# Fitting a minibinder to a Clostridium single-stranded DNA-binding protein

The binder covers a surface made mostly of β-strands on a single-stranded DNA-binding protein from Clostridium. Aromatic, aliphatic and charged side chains lie side by side there, with polar loops at the edges.

Target sequence: MNNVSLIGRITRDLELKDFNDGKGFYTKFTLAINRIQRKDSQPEADFINVLVWNTLAETMCKYLGKGSQIGLTGRLCSSSYIDKDGNKKYSMEVVAEDFKFLDKKKEIV

Starting binder, a helical protein of 84 residues: NKEERKKARAKELLEEFLFWANKELEKGYSPKLERTAKEIVHVLDEGDSLEAMMAAMKKIVRTHKHNKDPTAQRIMKEMKEVLQ

Backbone model:
Amino acid sequence: MNNVSLIGRITRDLELKDFNDGKGFYTKFTLAINRIQRKDSQPEADFINVLVWNTLAETMCKYLGKGSQIGLTGRLCSSSYIDKDGNKKYSMEVVAEDFKFLDKKKEIV
Amino acid sequence: NKEERKKARAKELLEEFLFWANKELEKGYSPKLERTAKEIVHVLDEGDSLEAMMAAMKKIVRTHKHNKDPTAQRIMKEMKEVLQ
């Protein structure tokens, strides 16, 4: 059983990347998830890396950007690779399955 | 030059395997394939490091050697040729 549900804020503008001569797409971003804290504590957030494939990536890049608040469901996936310095790197990302907008509606002001 | 052609070929093969893996993942969840697909993205995002791409191809060939899909087998055979 591997299932993740997150509510958080996108920390940078999204970039849609293509591969295999434009046949596939992905985007990666970091989601900031604020912990519930009293006002007297320092701001704390968890930063979760997210990977999104294909049609979902296209949709997210079209409608979301830095500062967007979303609900996200997916799976947690670990990986390892060799970086350009020859060091083995380990990473943990959520592979997204679905999302929902959580930004507030336009205000009457 | 020869290194640039080898780098371009490695990138091409990694992207082909990524696309194949994505199509297979649409048919059903495979943790092993999903991990491989994510690792390819990391390597591609690290820039054009031939060393990183060669390491990724070695791992793919080893990890998926028993996969009988004809497309996967073709791509891995071509990866082995670059790795020689």
């Amino acid at each position: 059983m591997n299932n993740v549900s997150l509510i958080g804020r996108i920390t940078r503008d999204l970039e849609l990347k293509d591969f295999n001569d434009g046949k596939g797409f992905y985007t990666k971003f970091t989601l900031a998830i604020n912990r519930i804290q009293r006002k007297d504590s320092q701001p704390e957030a968890d930063f979760i890396n997210v990977l999104v494939w294909n049609t979902l990536a296209e949709t997210m890049c079209k409608y979301l950007g830095k500062g967007s608040q979303i609900g996200l469901t997916g799976r947690l996936c670990s990986s390892s690779y060799i970086d350009k310095d020859g060091n083995k790197k380990y990473s943990m990302e959520v592979v997204a399955e679905d999302f929902k907008f959580l930004d507030k509606k336009k205000e009457i002001v | 030059n020869k290194e640039e052609r080898k780098k371009a070929r490695a990138k091409e093969l990694l992207e082909e395997f990524l696309f194949w893996a994505n199509k297979e993942l649409e048919k059903g969840y495979s943790p092993k394939l999903e991990r491989t697909a994510k690792e390819i993205v990391h390597v591609l995002d690290e820039g054009d490091s031939l060393e990183a791409m060669m390491a990724a191809m070695k791992k793919i060939v080893r990890t998926h050697k028993h996969n009988k899909d004809p497309t996967a087998q073709r791509i891995m055979k071509e990866m082995k040729e670059v790795l020689q």

All structures and binding effects described here come from computation, and none has been measured. Each trial edits the parent, meaning the best design so far.

## The second helix and its surroundings

Binder Glu46 hydrogen-bonds to target Tyr81, and binder Ala55 rests against target Ile82. Does E46Q/A55G improve, impair or maintain binding? It likely maintains it, and the parent stays. Gln46 touches target Tyr81 and Asp83 and bonds to the backbone of Ile82 and Lys84, while Gly55 has no steady contact. Gain and loss may cancel.

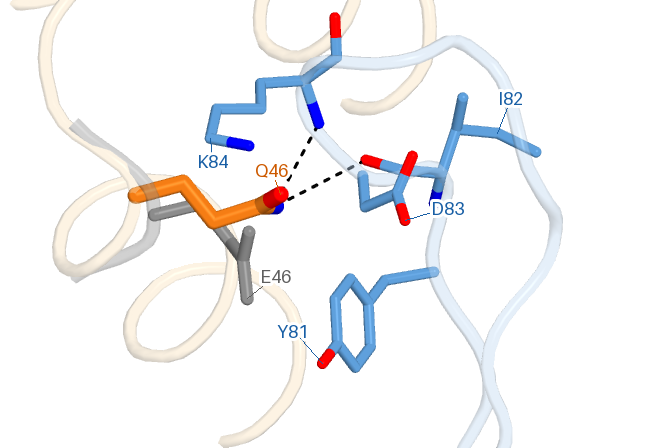
E46Q near target Tyr81, Ile82, Asp83 and Lys84, with the old side chain gray, the new one orange and target residues blue. Throughout, dashed lines are the polar contacts of just the one model drawn; some don't hold up in repeat predictions, and the text doesn't count them.

Binder Arg35 lies against target Ser79. How does R35Y affect recognition of the target? Predicted recognition is essentially the same, so the edit is dropped. Tyr35 meets target Cys77 instead, and some neighbouring contacts lapse. Arginine appears dispensable here.

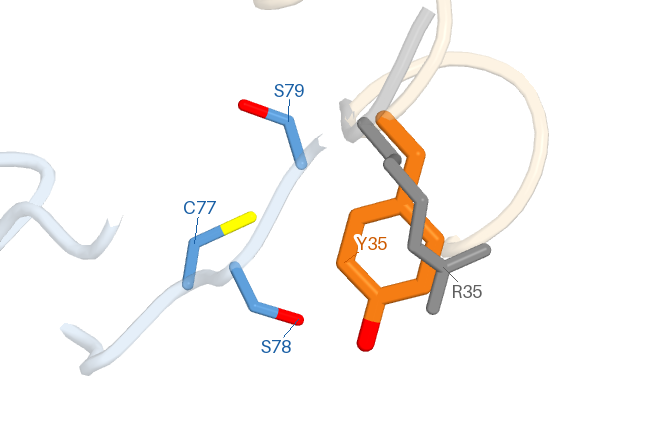
R35Y beside target Cys77, Ser78 and Ser79.

Binder Leu18 nestles against target Phe19 and Trp53, while binder Glu46 bonds to target Tyr81. Does L18N/E46I make the design bind better? No, it is predicted to bind far worse and is discarded. The complex cannot be modelled reliably. A polar amide probably suits the aromatic rings poorly, though Ile46 also gives up side-chain hydrogen bonding and may share the blame.

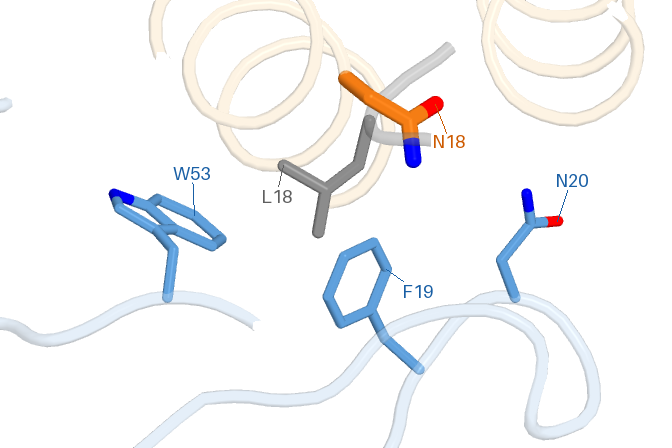
L18N with target Phe19, Asn20 and Trp53.

Binder Glu34 forms a salt bridge with target Arg75 and touches Val95. Would you expect E34I to loosen the binder's hold? No, the modelled hold is about the same, and the parent stays. Ile34 sits against target Cys77 and Val95, so nonpolar contact may compensate for the lost charge pair.

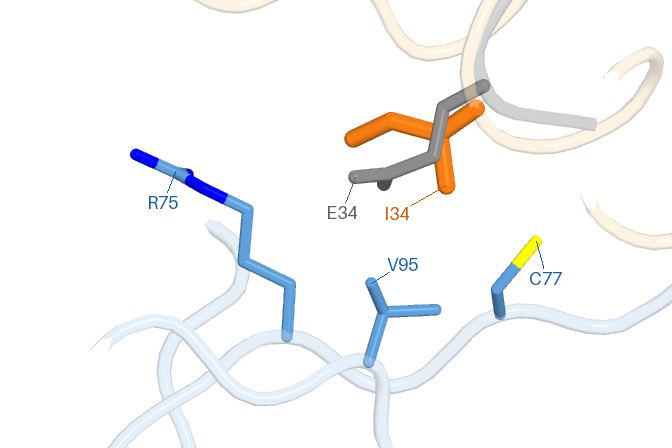
E34I among target Arg75, Cys77 and Val95.

Binder Glu16 grazes target Asn20, and binder Arg35 meets target Ser79. Is E16N/R35F a gain in affinity? No, predicted affinity falls, and the pair is dropped. Asn16 still only grazes target Asn20, while Phe35 covers target Ser78 and Ser79. These contacts do not explain the loss, especially as tyrosine is tolerated at binder position 35.

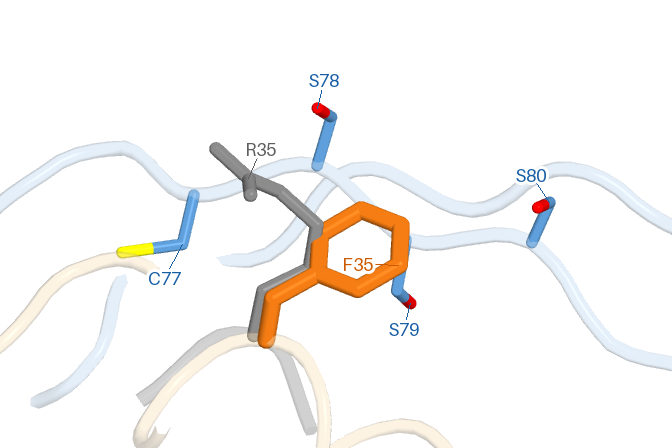
R35F along target Cys77, Ser78, Ser79 and Ser80.

## Around the first helix

Binder Glu12 has no lasting contact with the target. Does E12K lose or gain affinity relative to the parent? It gains predicted affinity and becomes the parent. Lys12 just reaches target Asp21, and binder Glu34 and Glu46 settle against target Arg75 and Asp83, respectively. A positive charge near Asp21 may help, though so light a contact is weak evidence.

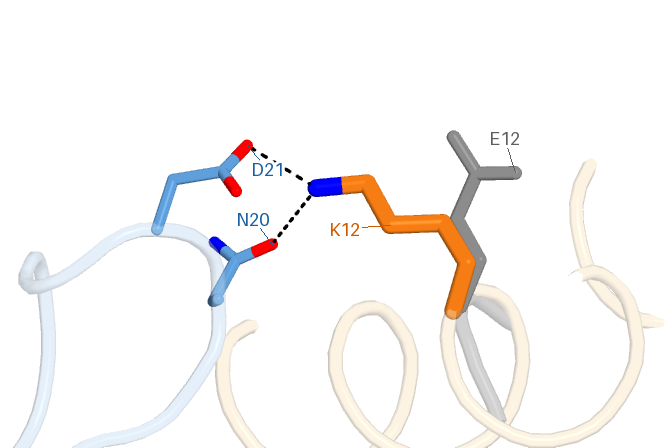
E12K near target Asn20 and Asp21.

Binder Asn22 touches target Trp53 and hydrogen-bonds to Asn54. Would you estimate that N22L improves, impairs or maintains binding? It likely improves it, and the edit is carried forward. Leu22 gives up the hydrogen bond but contacts both Phe19 and Trp53 of the target. Covering these rings with a nonpolar side chain is probably worth more than the bond.

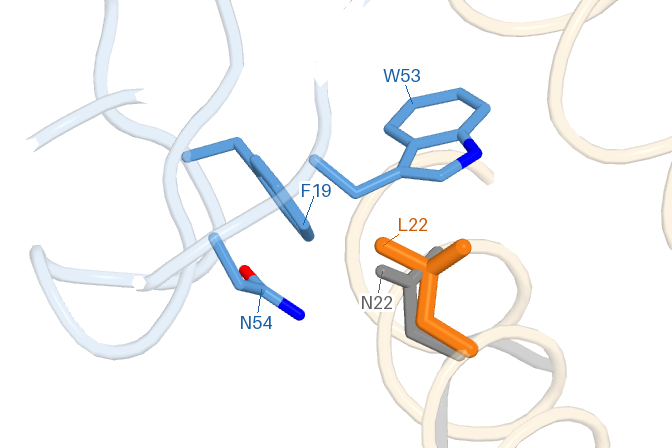
N22L with target Phe19, Trp53 and Asn54.

Binder Leu18 contacts those same rings, and binder Tyr29, in a loop, leans on target Arg75. What does L18D/Y29F do to recognition? Predicted recognition suffers greatly, and the parent stays. No trustworthy bound arrangement emerges, so the new contacts are unknown. Burying a charge against aromatic rings is the likelier cost, but Y29F is not tested alone.

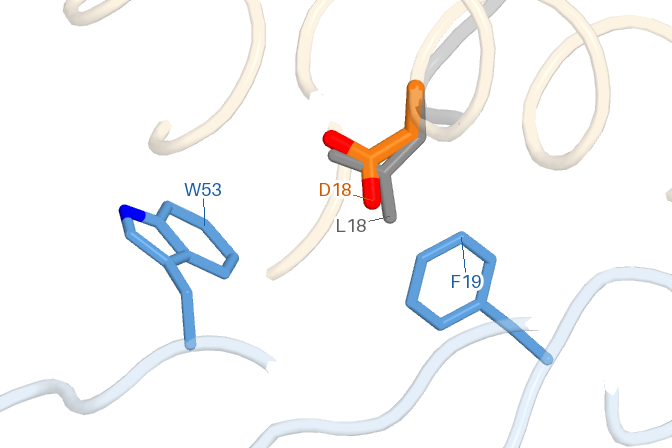
L18D, laid onto the parent's pose, beside target Phe19 and Trp53.

The binder's Phe19 lies against the target's Phe19, Asn20 and Lys23, and binder Ser49 touches target Lys84. Does F19Y/S49A give better binding? No, computed binding stays about the same, and neither edit is kept. Both new residues retain the old partners, which suggests that neither the added hydroxyl nor the removed one matters much.

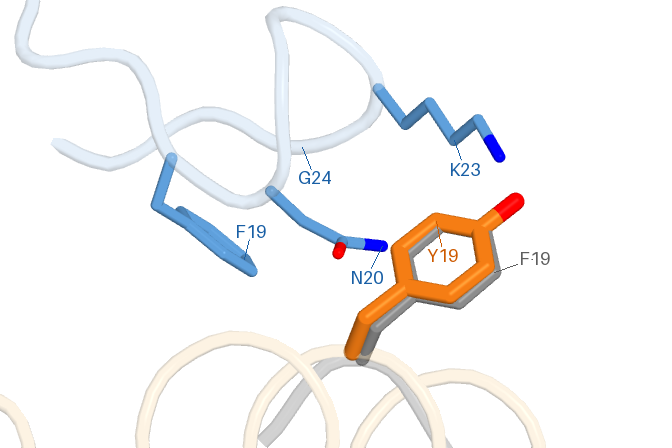
F19Y against target Phe19, Asn20, Lys23 and Gly24.

## The second and third helices over the strands

Binder Arg35 touches target Ser79 and bonds to the Ser78 backbone, while binder Ala52 skims target Ile82, Asp83 and Lys84. Would R35H/A52W loosen the hold? Yes, the predicted hold loosens, and the pair is rejected. His35 keeps the backbone bond, and Trp52 spreads across target Tyr81 through Lys84. However, binder Lys38 and His42 lose hydrogen bonds, so the added contact may come at the expense of the fit elsewhere.

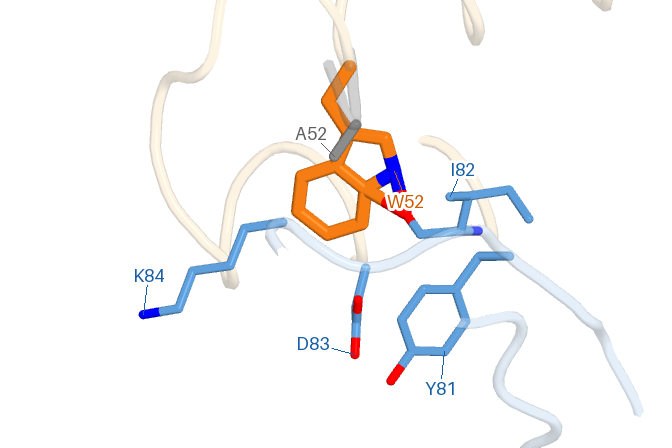
A52W beside target Tyr81, Ile82, Asp83 and Lys84.

Binder Ala37 sits against target Trp53. Is A37V an affinity-raising edit? No, it reduces predicted affinity, so alanine stays. Val37 still meets the ring, but binder Lys38 loses its bonds to target Ser79 and Ser91. The branched side chain may nudge the helix out of position.

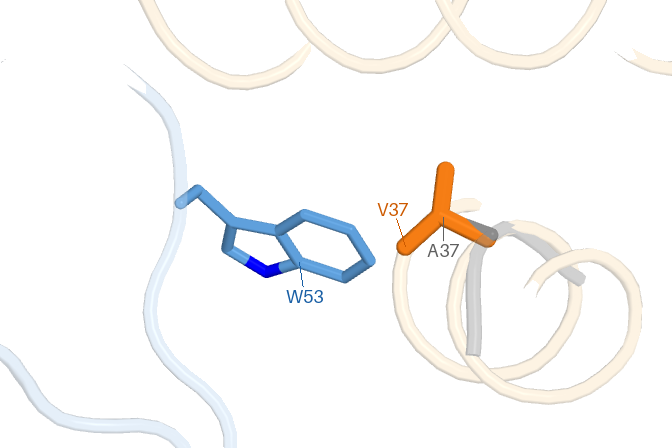
A37V against target Trp53.

Binder Val41 contacts target Tyr26 and Trp53. Does V41Y lose or gain affinity? Neither, by prediction, and the parent stays. Tyr41 additionally reaches target Lys28 and Leu51, but binder Ala37 parts from target Trp53, and binder Glu39 loses its bond to the target's Ser80 backbone. The larger ring seems to trade some contacts for others.

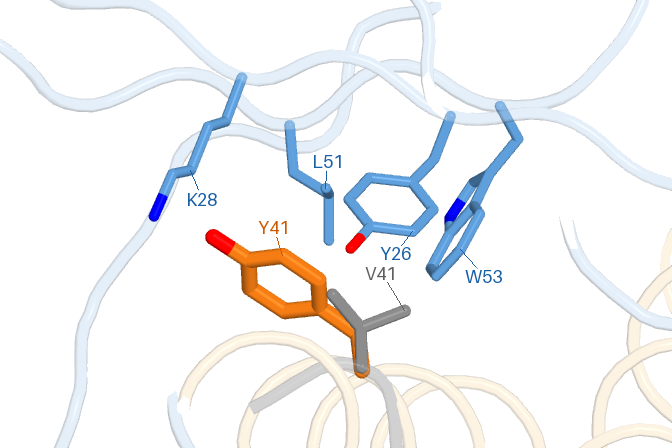
V41Y among target Tyr26, Lys28, Leu51 and Trp53.

With binder Val41 on target Tyr26 and Trp53, and binder Ala52 skimming target Ile82 through Lys84, does V41S/A52P improve, impair or maintain binding? It likely improves it, and both edits enter the parent. Ser41 keeps the ring contacts and adds a hydrogen bond to target Lys28. Pro52 sits more closely on its target neighbours and may steady the start of the third helix. Either edit could supply the gain.

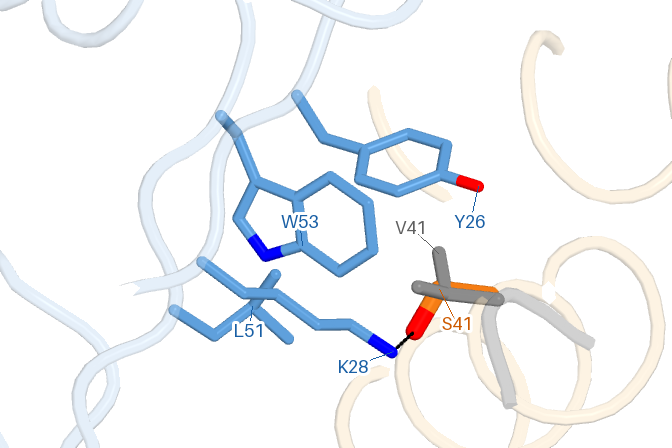
V41S among target Tyr26, Lys28, Leu51 and Trp53.

## The centre and rim of the interface

Binder Phe19 rests on target Phe19, Asn20 and Lys23. How does F19N change recognition? Recognition is predicted to suffer, so phenylalanine stays. Asn19 only brushes target Phe19 and Asn20, probably because it is too short to cover the surface that a ring does.

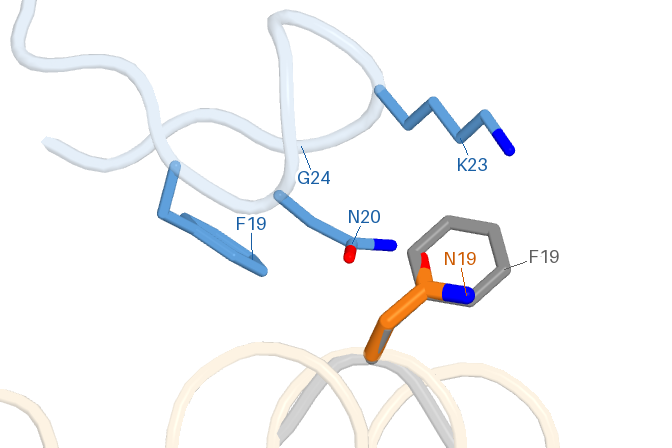
F19N near target Phe19, Asn20, Lys23 and Gly24.

Binder Leu18 fits against target Phe19 and Trp53. Does L18F make the design bind better? No, it is expected to bind far worse, and leucine stays. Phe18 keeps both partners and adds target Tyr26, so the contacts alone do not explain the drop. Together with the asparagine and aspartate variants, this suggests that the site needs leucine's shape as well as its nonpolar character.

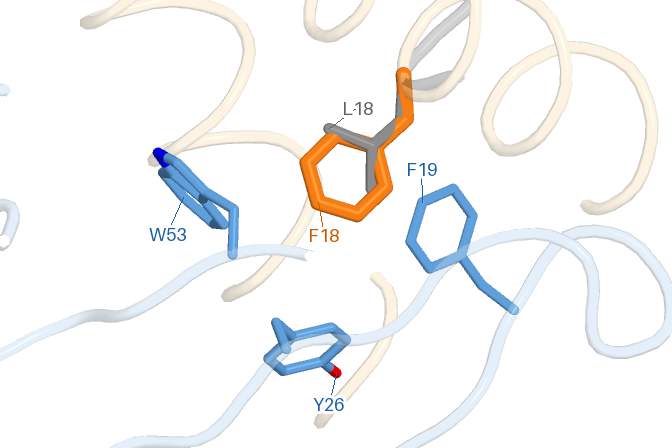
L18F with target Phe19, Tyr26 and Trp53.

Binder Glu34 pairs with target Arg75 and touches Val95, while binder Val43 grazes target Tyr81. Would you expect E34L/V43D to loosen the hold? Yes, the modelled hold loosens greatly, and the pair is discarded. Leu34 meets target Trp53, Arg75, Cys77 and Val95, while Asp43 has no steady partner. Binder Leu18 parts from target Trp53, and binder Leu22 from target Phe19. Since isoleucine is tolerated at position 34, suspicion falls on aspartate, a poor helix former, though neither edit is isolated.

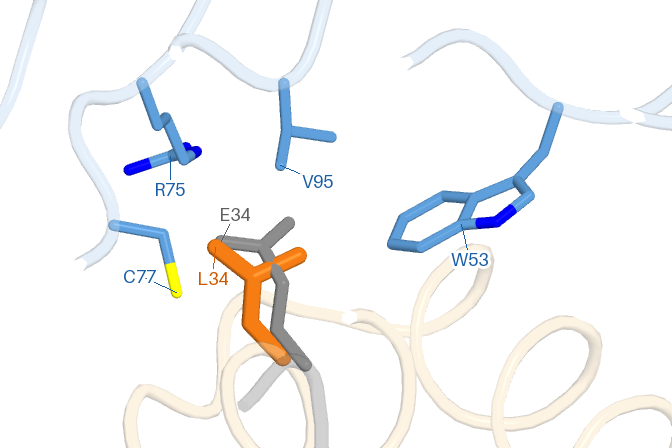
E34L among target Trp53, Arg75, Cys77 and Val95.

Binder Lys2 and Leu25, in the first helix, make no steady target contact. Is K2L/L25M a gain in affinity? No, predicted affinity is about the same, and the parent stays. Neither replacement engages the target, which probably explains the lack of effect.

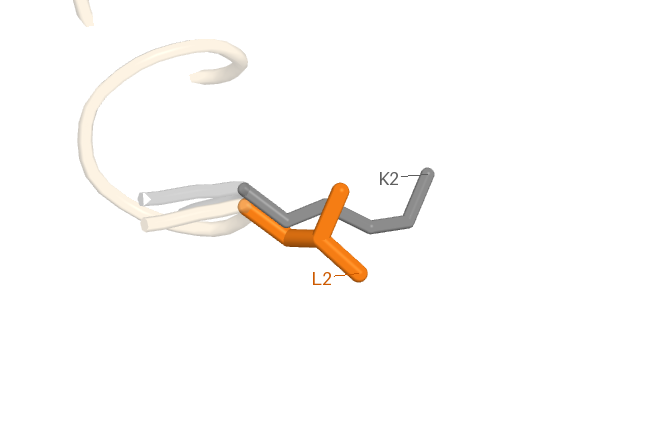
K2L, with no target residue close enough to be drawn.

Binder Lys38 lies along target Leu51 and Cys77, forms a salt bridge with Glu93, and hydrogen-bonds to Cys77, Ser79 and Ser91. Binder Val61, in the third helix, has no lasting target contact. Does K38V/V61I lose or gain affinity? It gains predicted affinity and becomes the parent. Val38 still touches target Leu51, Cys77 and Glu93 without the polar bonds, and Ile61 stays off the target. Lysine's bonds may not repay the cost of stripping water from its charge, though Ile61 could also help within the binder.

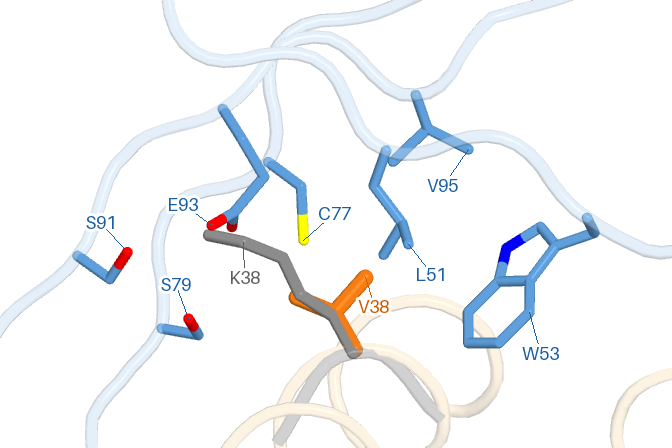
K38V with target Leu51, Trp53, Cys77, Ser79, Ser91, Glu93 and Val95.

Binder Lys12 now forms a salt bridge with target Asp21, and binder Phe19 meets target Phe19, Asn20 and Lys23. Does K12E/F19Y improve, impair or maintain binding? It likely maintains it, and the parent stays. Glu12 loses the bridge, while Tyr19 keeps target Asn20 and Lys23. The bridge therefore seems inessential in this setting, despite the earlier gain from E12K.

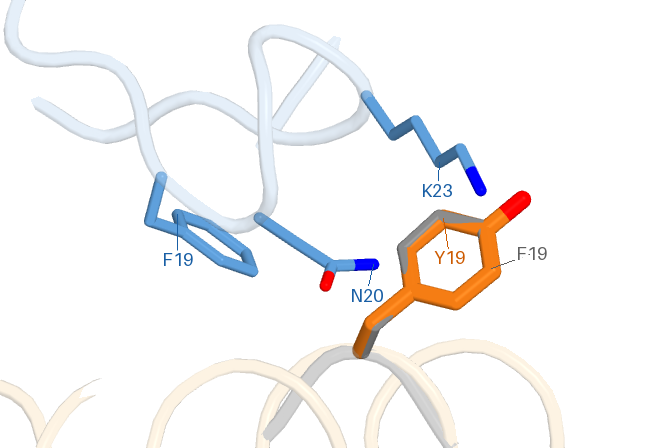
F19Y beside target Phe19, Asn20 and Lys23.

## The whole interface

The best design carries E12K/N22L/K38V/V41S/A52P/V61I and is predicted to bind far better than the starting binder, with a confidently modelled interface.

Final sequence: NKEERKKARAKKLLEEFLFWALKELEKGYSPKLERTAVEISHVLDEGDSLEPMMAAMKKIIRTHKHNKDPTAQRIMKEMKEVLQ

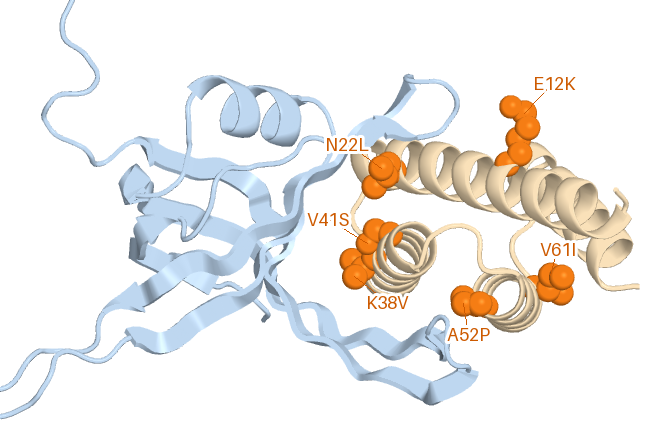
The final complex, with the target pale blue, the binder pale orange and side chains that differ from the start as orange spheres.

The predictions favor well-fitted nonpolar cover for target Phe19 and Trp53: leucine at binder positions 18 and 22, an aromatic ring at 19 and a small alanine at 37. They also favor valine at 38, serine at 41 and proline at 52, although each arrives in a paired edit. Lysine at 12 helps in one setting, while positions 34 and 35 tolerate some change. Binder His42 and Asp45, never edited, supply polar bonds to target residues including Lys17, Lys28 and Glu93.

The predictions disfavor an aromatic ring at binder position 18, and probably a polar group there too, along with asparagine at 19, added bulk at 37 and possibly aspartate at 43. On this surface, a larger side chain that touches more of the target is no assurance of better predicted binding.